# A nanobody against a Myroides BIG2 domain protein, mutation by mutation

The starting design is a 125-residue nanobody that rests its CDR2 and CDR3 loops against a surface made mostly of β-strands. Its target is a BIG2 domain-containing protein from Myroides, and the sequence shown may be just one domain of it. The structures and binding outcomes here are all predictions, with no experimental measurements behind them.

Target sequence: MMKKVKVALVCAMVSMGLYSCNSDDNSSSGDGYEIVAKTSDNALINNIVVVEDGATETITELGKKEWSKSFSGKKVVAVSVTGGTVDAADKAGVLTLEVVKDGKVVKTSKADGSILVATISM

Starting design: QVQLVESGGGLVQAGGSLRLSCAASGSISDIATYGWYRQAPGKQRELVAAIINDLFTIYADSVKGRFTISRGNAKNTVYLQMNSLSVEDTAVYYCAAIRIHDDGTTLDAGSWDYWGQGTQVTVSS

Structure prediction before any mutation:
């Protein structure tokens, strides 16, 4: 049973002065990118929200150390991910989100601790 | 500057319910991650519930299914609905907030930017 979570904060973060900043809708094979989420071995990804031009996709209880999704580059995208260490007393967990374009990491978001949150946008 | 003010604490019988409120004021338009912590006598402050980026909620195992964190429609209030209370829920309850980051963050106790002064909840048997 999946529980949908609204992404109002992610939209609010994007909208802190950027409501009018959508790029042109240029269709080009070179605009695409991938967003990759990874955790350290002692941690797992729990939840993922993807917002594309205000449309929301939610994944809960993922329970994996990796997740990725490809994007065309035509829409405004925000991704928010939560994770945590398997042992709550372990404060050495790492969660990393990366935007990969043309084989290169062009943007990174990273959290360290036991209860981990990372957000990245394009 | 951000201020957080808790209310709704008090004395309640075991099995009862209580709703805590946290009123946030000041520069809060970019704050959407709020948490409730509690500190029982002789114990360390512990996370009870958090609403993260208005997207996710998390709960301590000891309160799952009994407590619910939520935001008010105007986004300046955070609630903790506490049902089926027991003596072990007796504590000072604190509202906490963290500012939006373009980078990642942790919700471990040391990471929170703002704290309220706390409200006492006492559960009698």
């Amino acid at each position: 049973m999946m529980k949908k979570v609204k992404v109002a904060l992610v939209c609010a973060m994007v909208s802190m002065g950027l409501y009018s900043c959508n790029s042109d809708d240029n269709s080009s094979s070179g605009d695409g990118y991938e967003i990759v989420a990874k955790t350290s071995d002692n941690a797992l990804i729990n939840n993922i929200v993807v917002v594309e031009d205000g449309a929301t996709e939610t994944i809960t209880e993922l329970g994996k150390k990796e997740w990725s999704k490809s994007f065309s580059g035509k829409k405004v995208v925000a991704v928010s991910v939560t994770g945590g260490t398997v042992d709550a007393a372990d404060k050495a967990g790492v969660l990393t989100l990366e935007v990969v374009k043309d084989g290169k990491v062009v943007k990174t978001s990273k959290a360290d601790g036991s209860i981990l949150v990372a957000t990245i946008s394009m | 500057q951000v201020q957080l003010v808790e209310s709704g604490g008090g004395l309640v019988q075991a099995g009862g319910s209580l709703r805590l409120s946290c009123a946030a004021s000041g520069s809060i338009s970019d704050i959407a991650t709020y948490g409730w912590y509690r500190q029982a006598p002789g114990k360390q402050r512990e996370l009870v519930a958090a609403i993260i980026n208005d997207l996710f909620t998390i709960y301590a195992d000891s309160v799952k299914g009994r407590f619910t964190i939520s935001r008010g429609n105007a986004k300046n209030t955070v609630y903790l609905q506490m049902n089926s209370l027991s003596v072990e829920d007796t504590a000072v309850y604190y509202c906490a907030a963290i500012r939006i980051h373009d980078d990642g963050t942790t919700l471990d106790a040391g990471s929170w930017d703002y704290w309220g002064q706390g409200t006492q909840v006492t559960v009698s048997s």

Residues are numbered sequentially along each chain, not by an antibody scheme. In the binder's CDR2, Ile52 touches target Val117, Leu55 meets target Val49, and Phe56 lies across target Asn47, Ile48, Val49 and Thr82.

CDR3 makes extensive use of its backbone. Binder Gly104, Thr105 and Leu107 form main-chain hydrogen bonds with target Lys110, Val117 and Ile115, respectively, while binder Thr106 and Asp108 add hydrogen bonds around target Ser114 and Ile115. Each variant is made from, and compared with, the parent sequence, meaning the best design up to that point.

## 1. D108R

With D108R in CDR3, the modelled interface deteriorates sharply. Binder Asp108 hydrogen-bonds to the side chain of target Ser114 and to the backbone of Ser114 and Ile115. Arginine is longer, oppositely charged and a hydrogen-bond donor, so it probably cannot stand in for the carboxylate. The variant cannot be placed reliably on the target and is dropped.

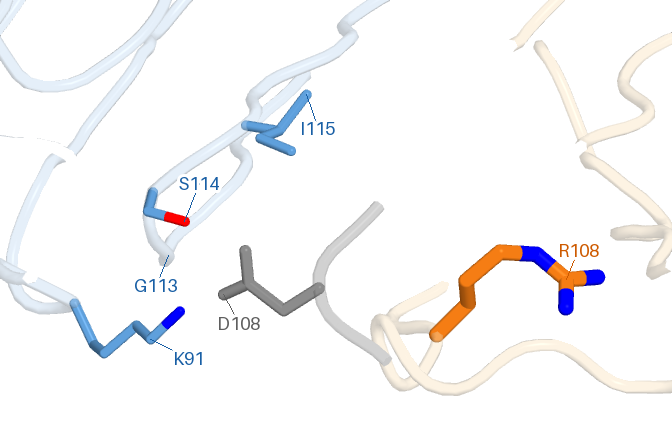
D108R is laid onto the parent's pose near target Ser114 and Ile115, with the old side chain gray, the new one orange and target residues blue. Throughout, dashed lines are the polar contacts of just the one model drawn; the description keeps to bonds found in a majority of the models.

## 2. T105Y

The CDR3 variant T105Y is predicted to bind much more tightly. Tyrosine keeps the main-chain hydrogen bond to target Val117 and also settles against that valine, although binder Leu107 loses its own contact there. A broad ring plausibly covers this hydrophobic spot better than a small threonine can. T105Y enters the parent sequence.

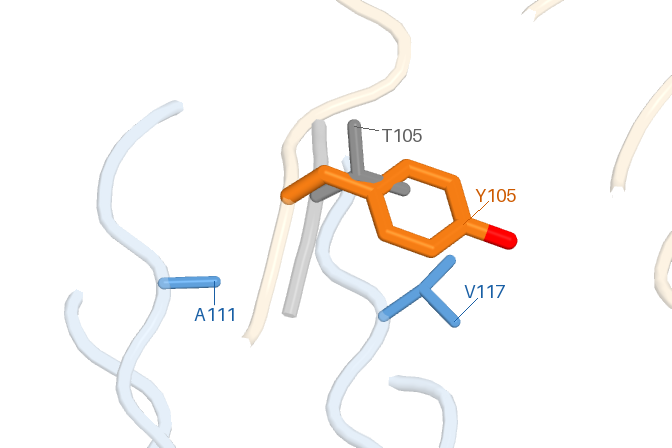
T105Y is shown beside target Ala111 and Val117.

## 3. I52V

Shortening a CDR2 side chain with I52V leaves predicted binding essentially unchanged. In the current parent, binder Ile52 touches target Thr82 and Val117, whereas valine reaches only Val117. The pose shifts, binder Asn53 loses a hydrogen bond to target Ser80, and binder Leu107 regains target Val117. These changes may offset one another, and Ile52 stays.

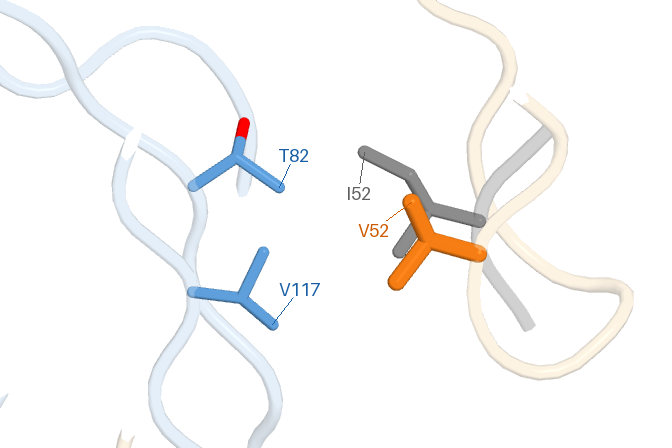
I52V is shown with target Thr82 and Val117.

## 4. G104F

G104F, in CDR3, is predicted to bind far more weakly. The binder's glycine uses its backbone to hydrogen-bond with target Ser109 and the main chain of Lys110, while the phenylalanine variant has no dependable docking position. Such a close approach probably leaves no room for a ring, or requires a backbone shape that favors glycine. The parent keeps Gly104.

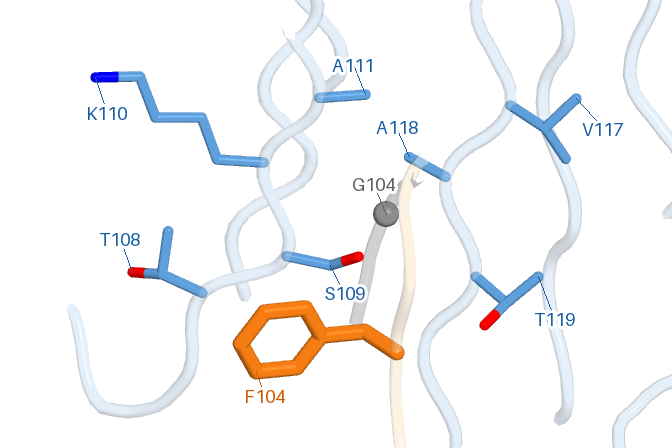
G104F is laid onto the parent's pose among target Thr108 to Ala111 and Val117 to Thr119.

## 5. Y105L

The mutation Y105L makes the modelled interface deteriorate greatly. Like tyrosine, leucine keeps the backbone hydrogen bond and the packing with target Val117, so the contacts alone do not explain the loss. A branched aliphatic group may cover the site less effectively than a flat ring. Tyr105 is retained.

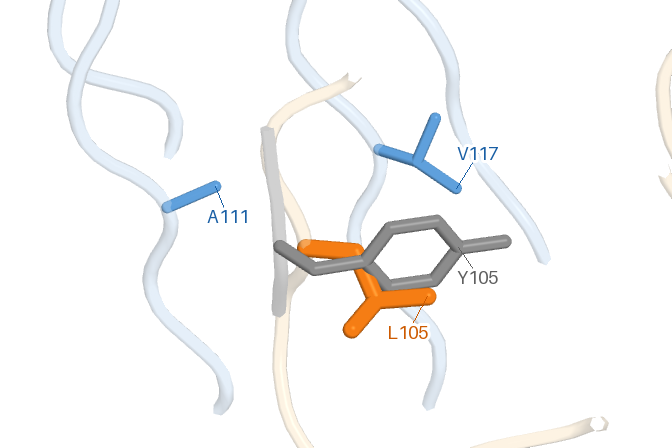
Y105L is shown next to target Ala111 and Val117.

## 6. S29L

In CDR1, S29L makes no appreciable difference to predicted binding. Neither serine nor leucine holds a consistent contact with the target, so the added hydrophobic surface seems to have no partner. The binder repositions and its Leu107 picks up target Val117, without net benefit. The mutation is not carried forward.

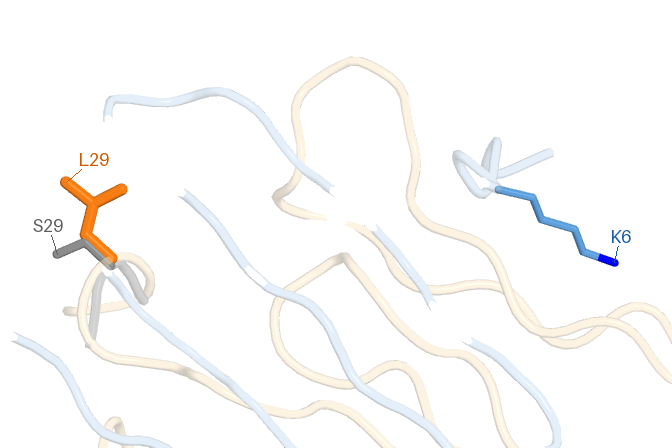
S29L is shown with target Lys6.

## 7. D108E

Predicted binding is much weaker with D108E. Glutamate still hydrogen-bonds to the side chain and backbone of target Ser114, and it reaches target Lys91. However, it gives up aspartate's bond to the Ile115 backbone and its snug fit against Gly113 and Ser114.

Since the charge is unchanged, the extra methylene probably carries the carboxylate out of position. Together with D108R, this suggests that the site is selective for side-chain length. Asp108 remains.

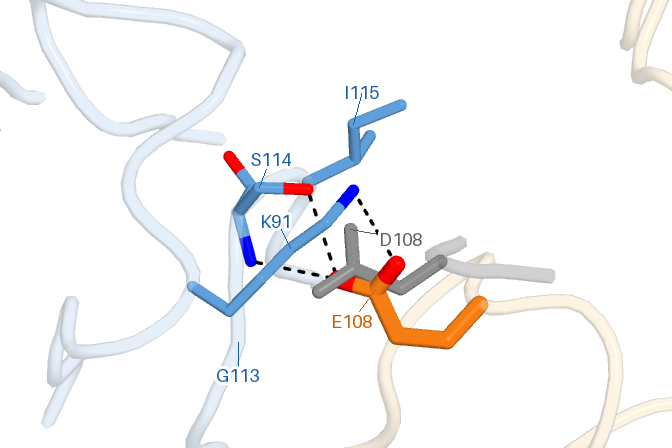
D108E is shown among target Lys91, Gly113, Ser114 and Ile115.

## 8. T106Q

When CDR3 carries T106Q, the modelled interface deteriorates severely. Threonine hydrogen-bonds to the backbone of target Ile115, whereas the longer glutamine bonds to the backbone of target Asp112 and leans on Gly113. Nearby, binder Asp108 loses its contact with Gly113 and its hydrogen bonds to Ser114. Glutamine appears to make its new contacts at a neighbor's expense, and the parent keeps Thr106.

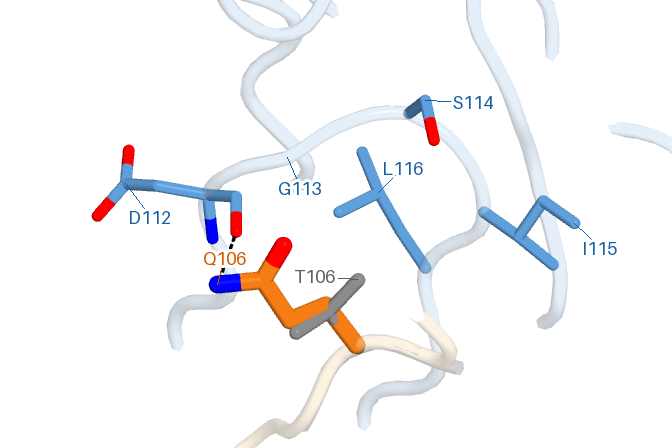
T106Q is shown along the target stretch from Asp112 to Leu116.

## 9. Y105W

Enlarging the ring with Y105W gives a variant predicted to bind more weakly. Tryptophan preserves tyrosine's interactions with target Val117 and extends to target Thr119. The pose also moves, and binder Asn53 loses its hydrogen bond to target Ser80. Accommodating the bulkier indole may cost more than the added contact returns, and Tyr105 stays.

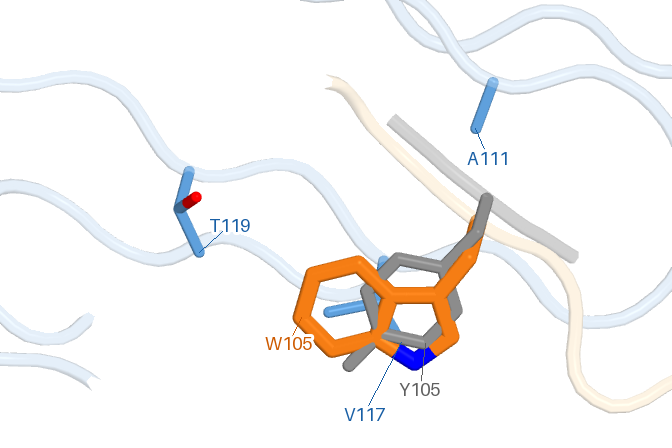
Y105W is shown with target Ala111, Val117 and Thr119.

## 10. I52M

I52M causes the modelled interface to deteriorate. Methionine holds on to target Val117 but not Thr82. In the shifted pose, binder Asp103 touches target Lys110, and the bond from binder Asn53 to target Ser80 disappears.

Valine loses the same contacts without penalty, so those losses cannot be the whole explanation. The position may prefer a compact, β-branched side chain to a long, flexible one. The parent sequence is unchanged.

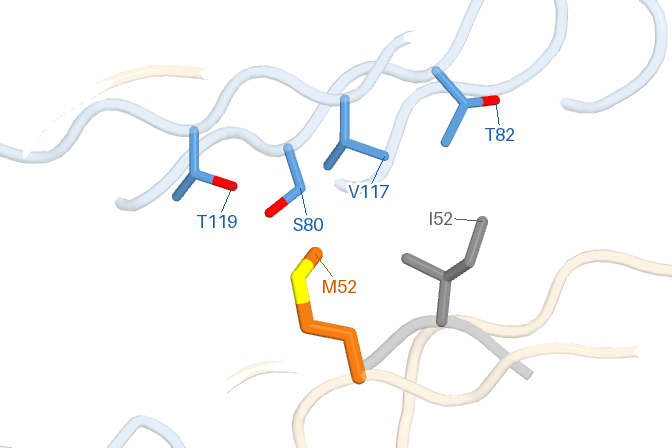
I52M is shown near target Ser80, Thr82, Val117 and Thr119.

## 11. F56I

With F56I in CDR2, the modelled interface improves. In the parent, binder Phe56 lies against target Asn47, Ile48, Val49 and Thr58. Isoleucine keeps Asn47 and Val49 and trades the others for target Ser80 and Thr82. As the pose adjusts, binder Leu107 returns to target Val117.

The smaller, branched side chain may let the binder sit more comfortably across these strands. F56I joins T105Y in the parent sequence.

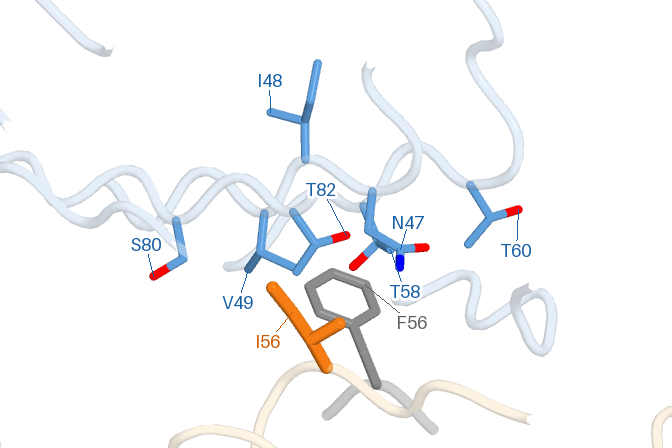
F56I is shown among target residues including Asn47, Val49, Thr58, Ser80 and Thr82.

## 12. Y59R

The CDR2 variant Y59R is predicted to bind about as tightly as its parent. Neither side chain engages the target steadily, which probably explains why exchanging an aromatic ring for a positive charge matters so little. Tyr59 is kept.

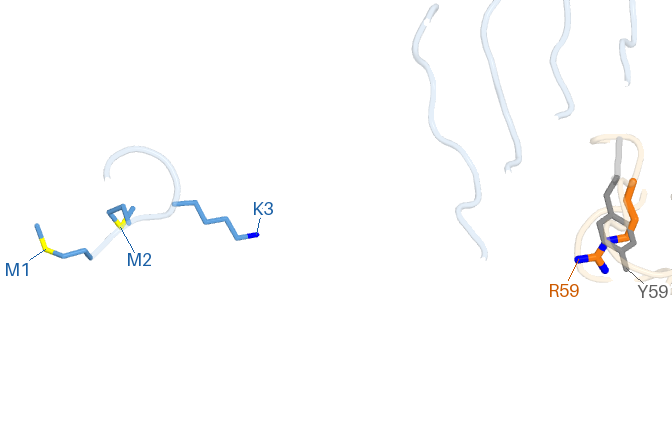
Y59R is shown with target Met1, Met2 and Lys3.

## 13. I58L

After I58L, the modelled interface is about as good as before. Binder Ile58 rests against target Thr82, while leucine only grazes target Asn47, Thr82 and Ile115. This CDR2 position seems to tolerate a change in branching, but nothing is gained and isoleucine stays.

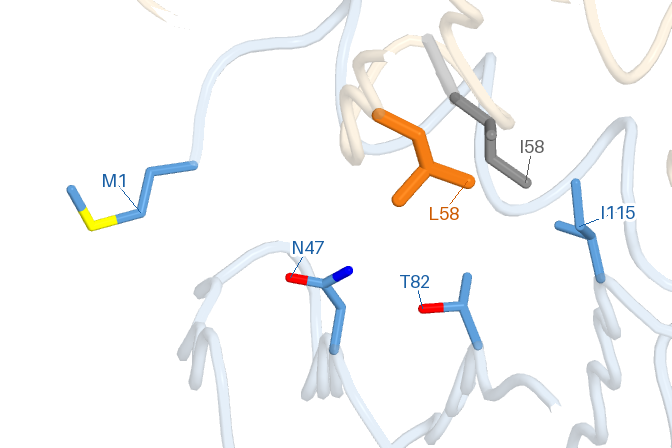
I58L is shown near target Asn47, Thr82 and Ile115.

## 14. Y105F

Removing a hydroxyl with Y105F weakens predicted binding. Phenylalanine has the same backbone bond and packing with target Val117, so no lost contact accounts for the result. The hydroxyl might help through solvation or ring placement, though no specific partner is evident. An aromatic ring alone apparently cannot match Tyr105, which remains in the parent.

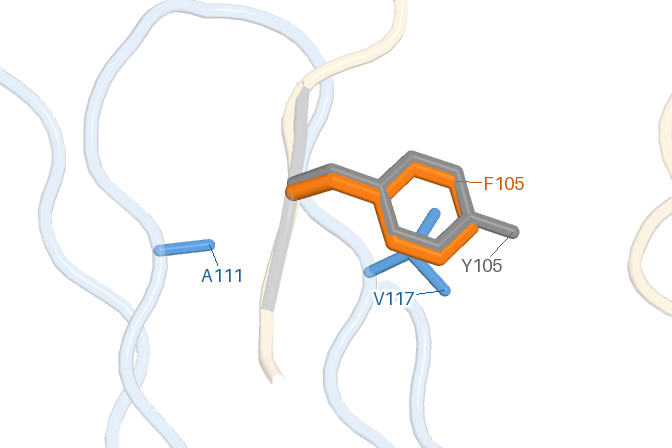
Y105F is shown beside target Ala111 and Val117.

## 15. D103Y

D103Y, in CDR3, is predicted to bind more weakly. In the current parent, binder Asp103 hydrogen-bonds to the backbone of target Lys110, whereas tyrosine merely brushes target Ser109. The ring seems to find too little surface to repay the lost polar interaction, and the mutation is set aside.

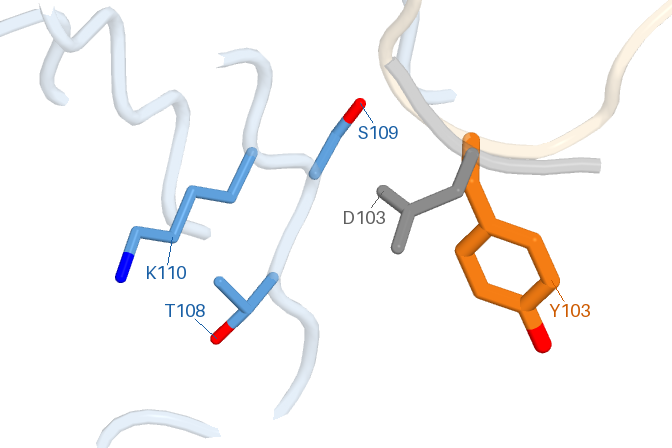
D103Y is shown with target Thr108, Ser109 and Lys110.

## 16. H101R

With H101R in CDR3, the modelled interface improves. Neither histidine nor arginine makes a persistent contact with the target, so direct contacts offer no explanation. An effect on loop shape or longer-range electrostatics is possible but speculative. H101R is carried forward.

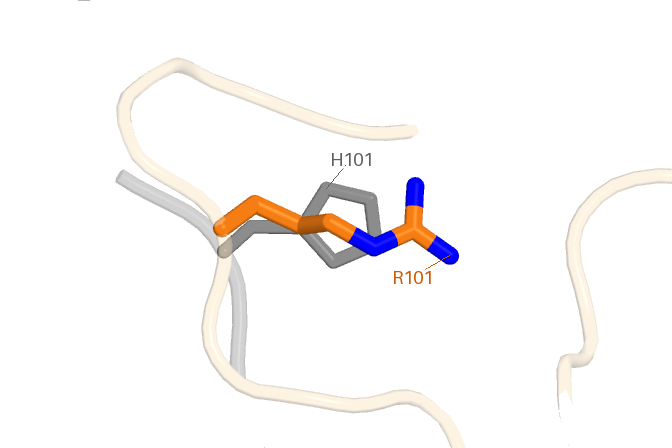
H101R is shown with no target residue close enough to draw.

## The resulting design

The best design in the series is F56I/H101R/T105Y. It has a confidently modelled interface and is predicted to bind much more tightly than the starting design.

Final sequence: QVQLVESGGGLVQAGGSLRLSCAASGSISDIATYGWYRQAPGKQRELVAAIINDLITIYADSVKGRFTISRGNAKNTVYLQMNSLSVEDTAVYYCAAIRIRDDGYTLDAGSWDYWGQGTQVTVSS

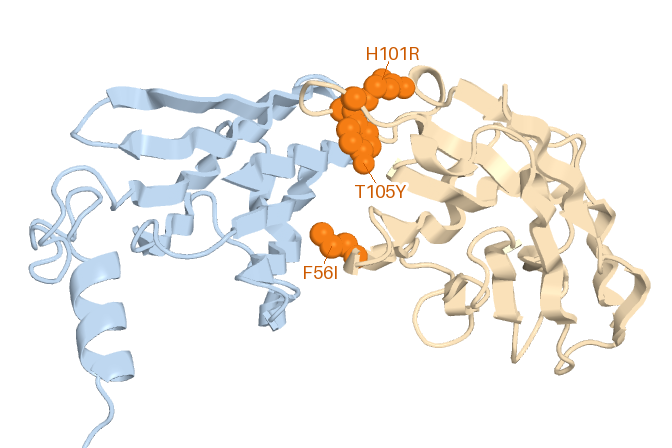
The whole final complex is shown with the target pale blue, the binder pale orange and the F56I/H101R/T105Y side chains as orange spheres.

## What this target wants from a binder

The predictions favor a CDR3 that hydrogen-bonds closely to the target's backbone between Lys110 and Val117, using small residues to do it. On the binder, that means aspartate at 103, glycine at 104, threonine at 106 and aspartate at 108. Tyrosine is the best residue tried at 105, where it covers target Val117. Binder Leu107 adds a backbone bond and hydrophobic contact, though no variant tests it, and Arg101 is favored over histidine for reasons the contacts leave open.

In CDR2, the predictions favor compact, branched hydrophobic side chains over the target patch around Val49, Thr82 and Val117: isoleucine or valine at binder position 52, isoleucine at 56, and isoleucine or leucine at 58. The mutations tried at 29 and 59 offer no advantage. The models argue against methionine at 52, against exchanging Tyr105 for leucine, phenylalanine or tryptophan, and against tyrosine at 103. They strongly disfavor the larger side chains tried at 104, 106 and 108, even when charge or polarity is preserved.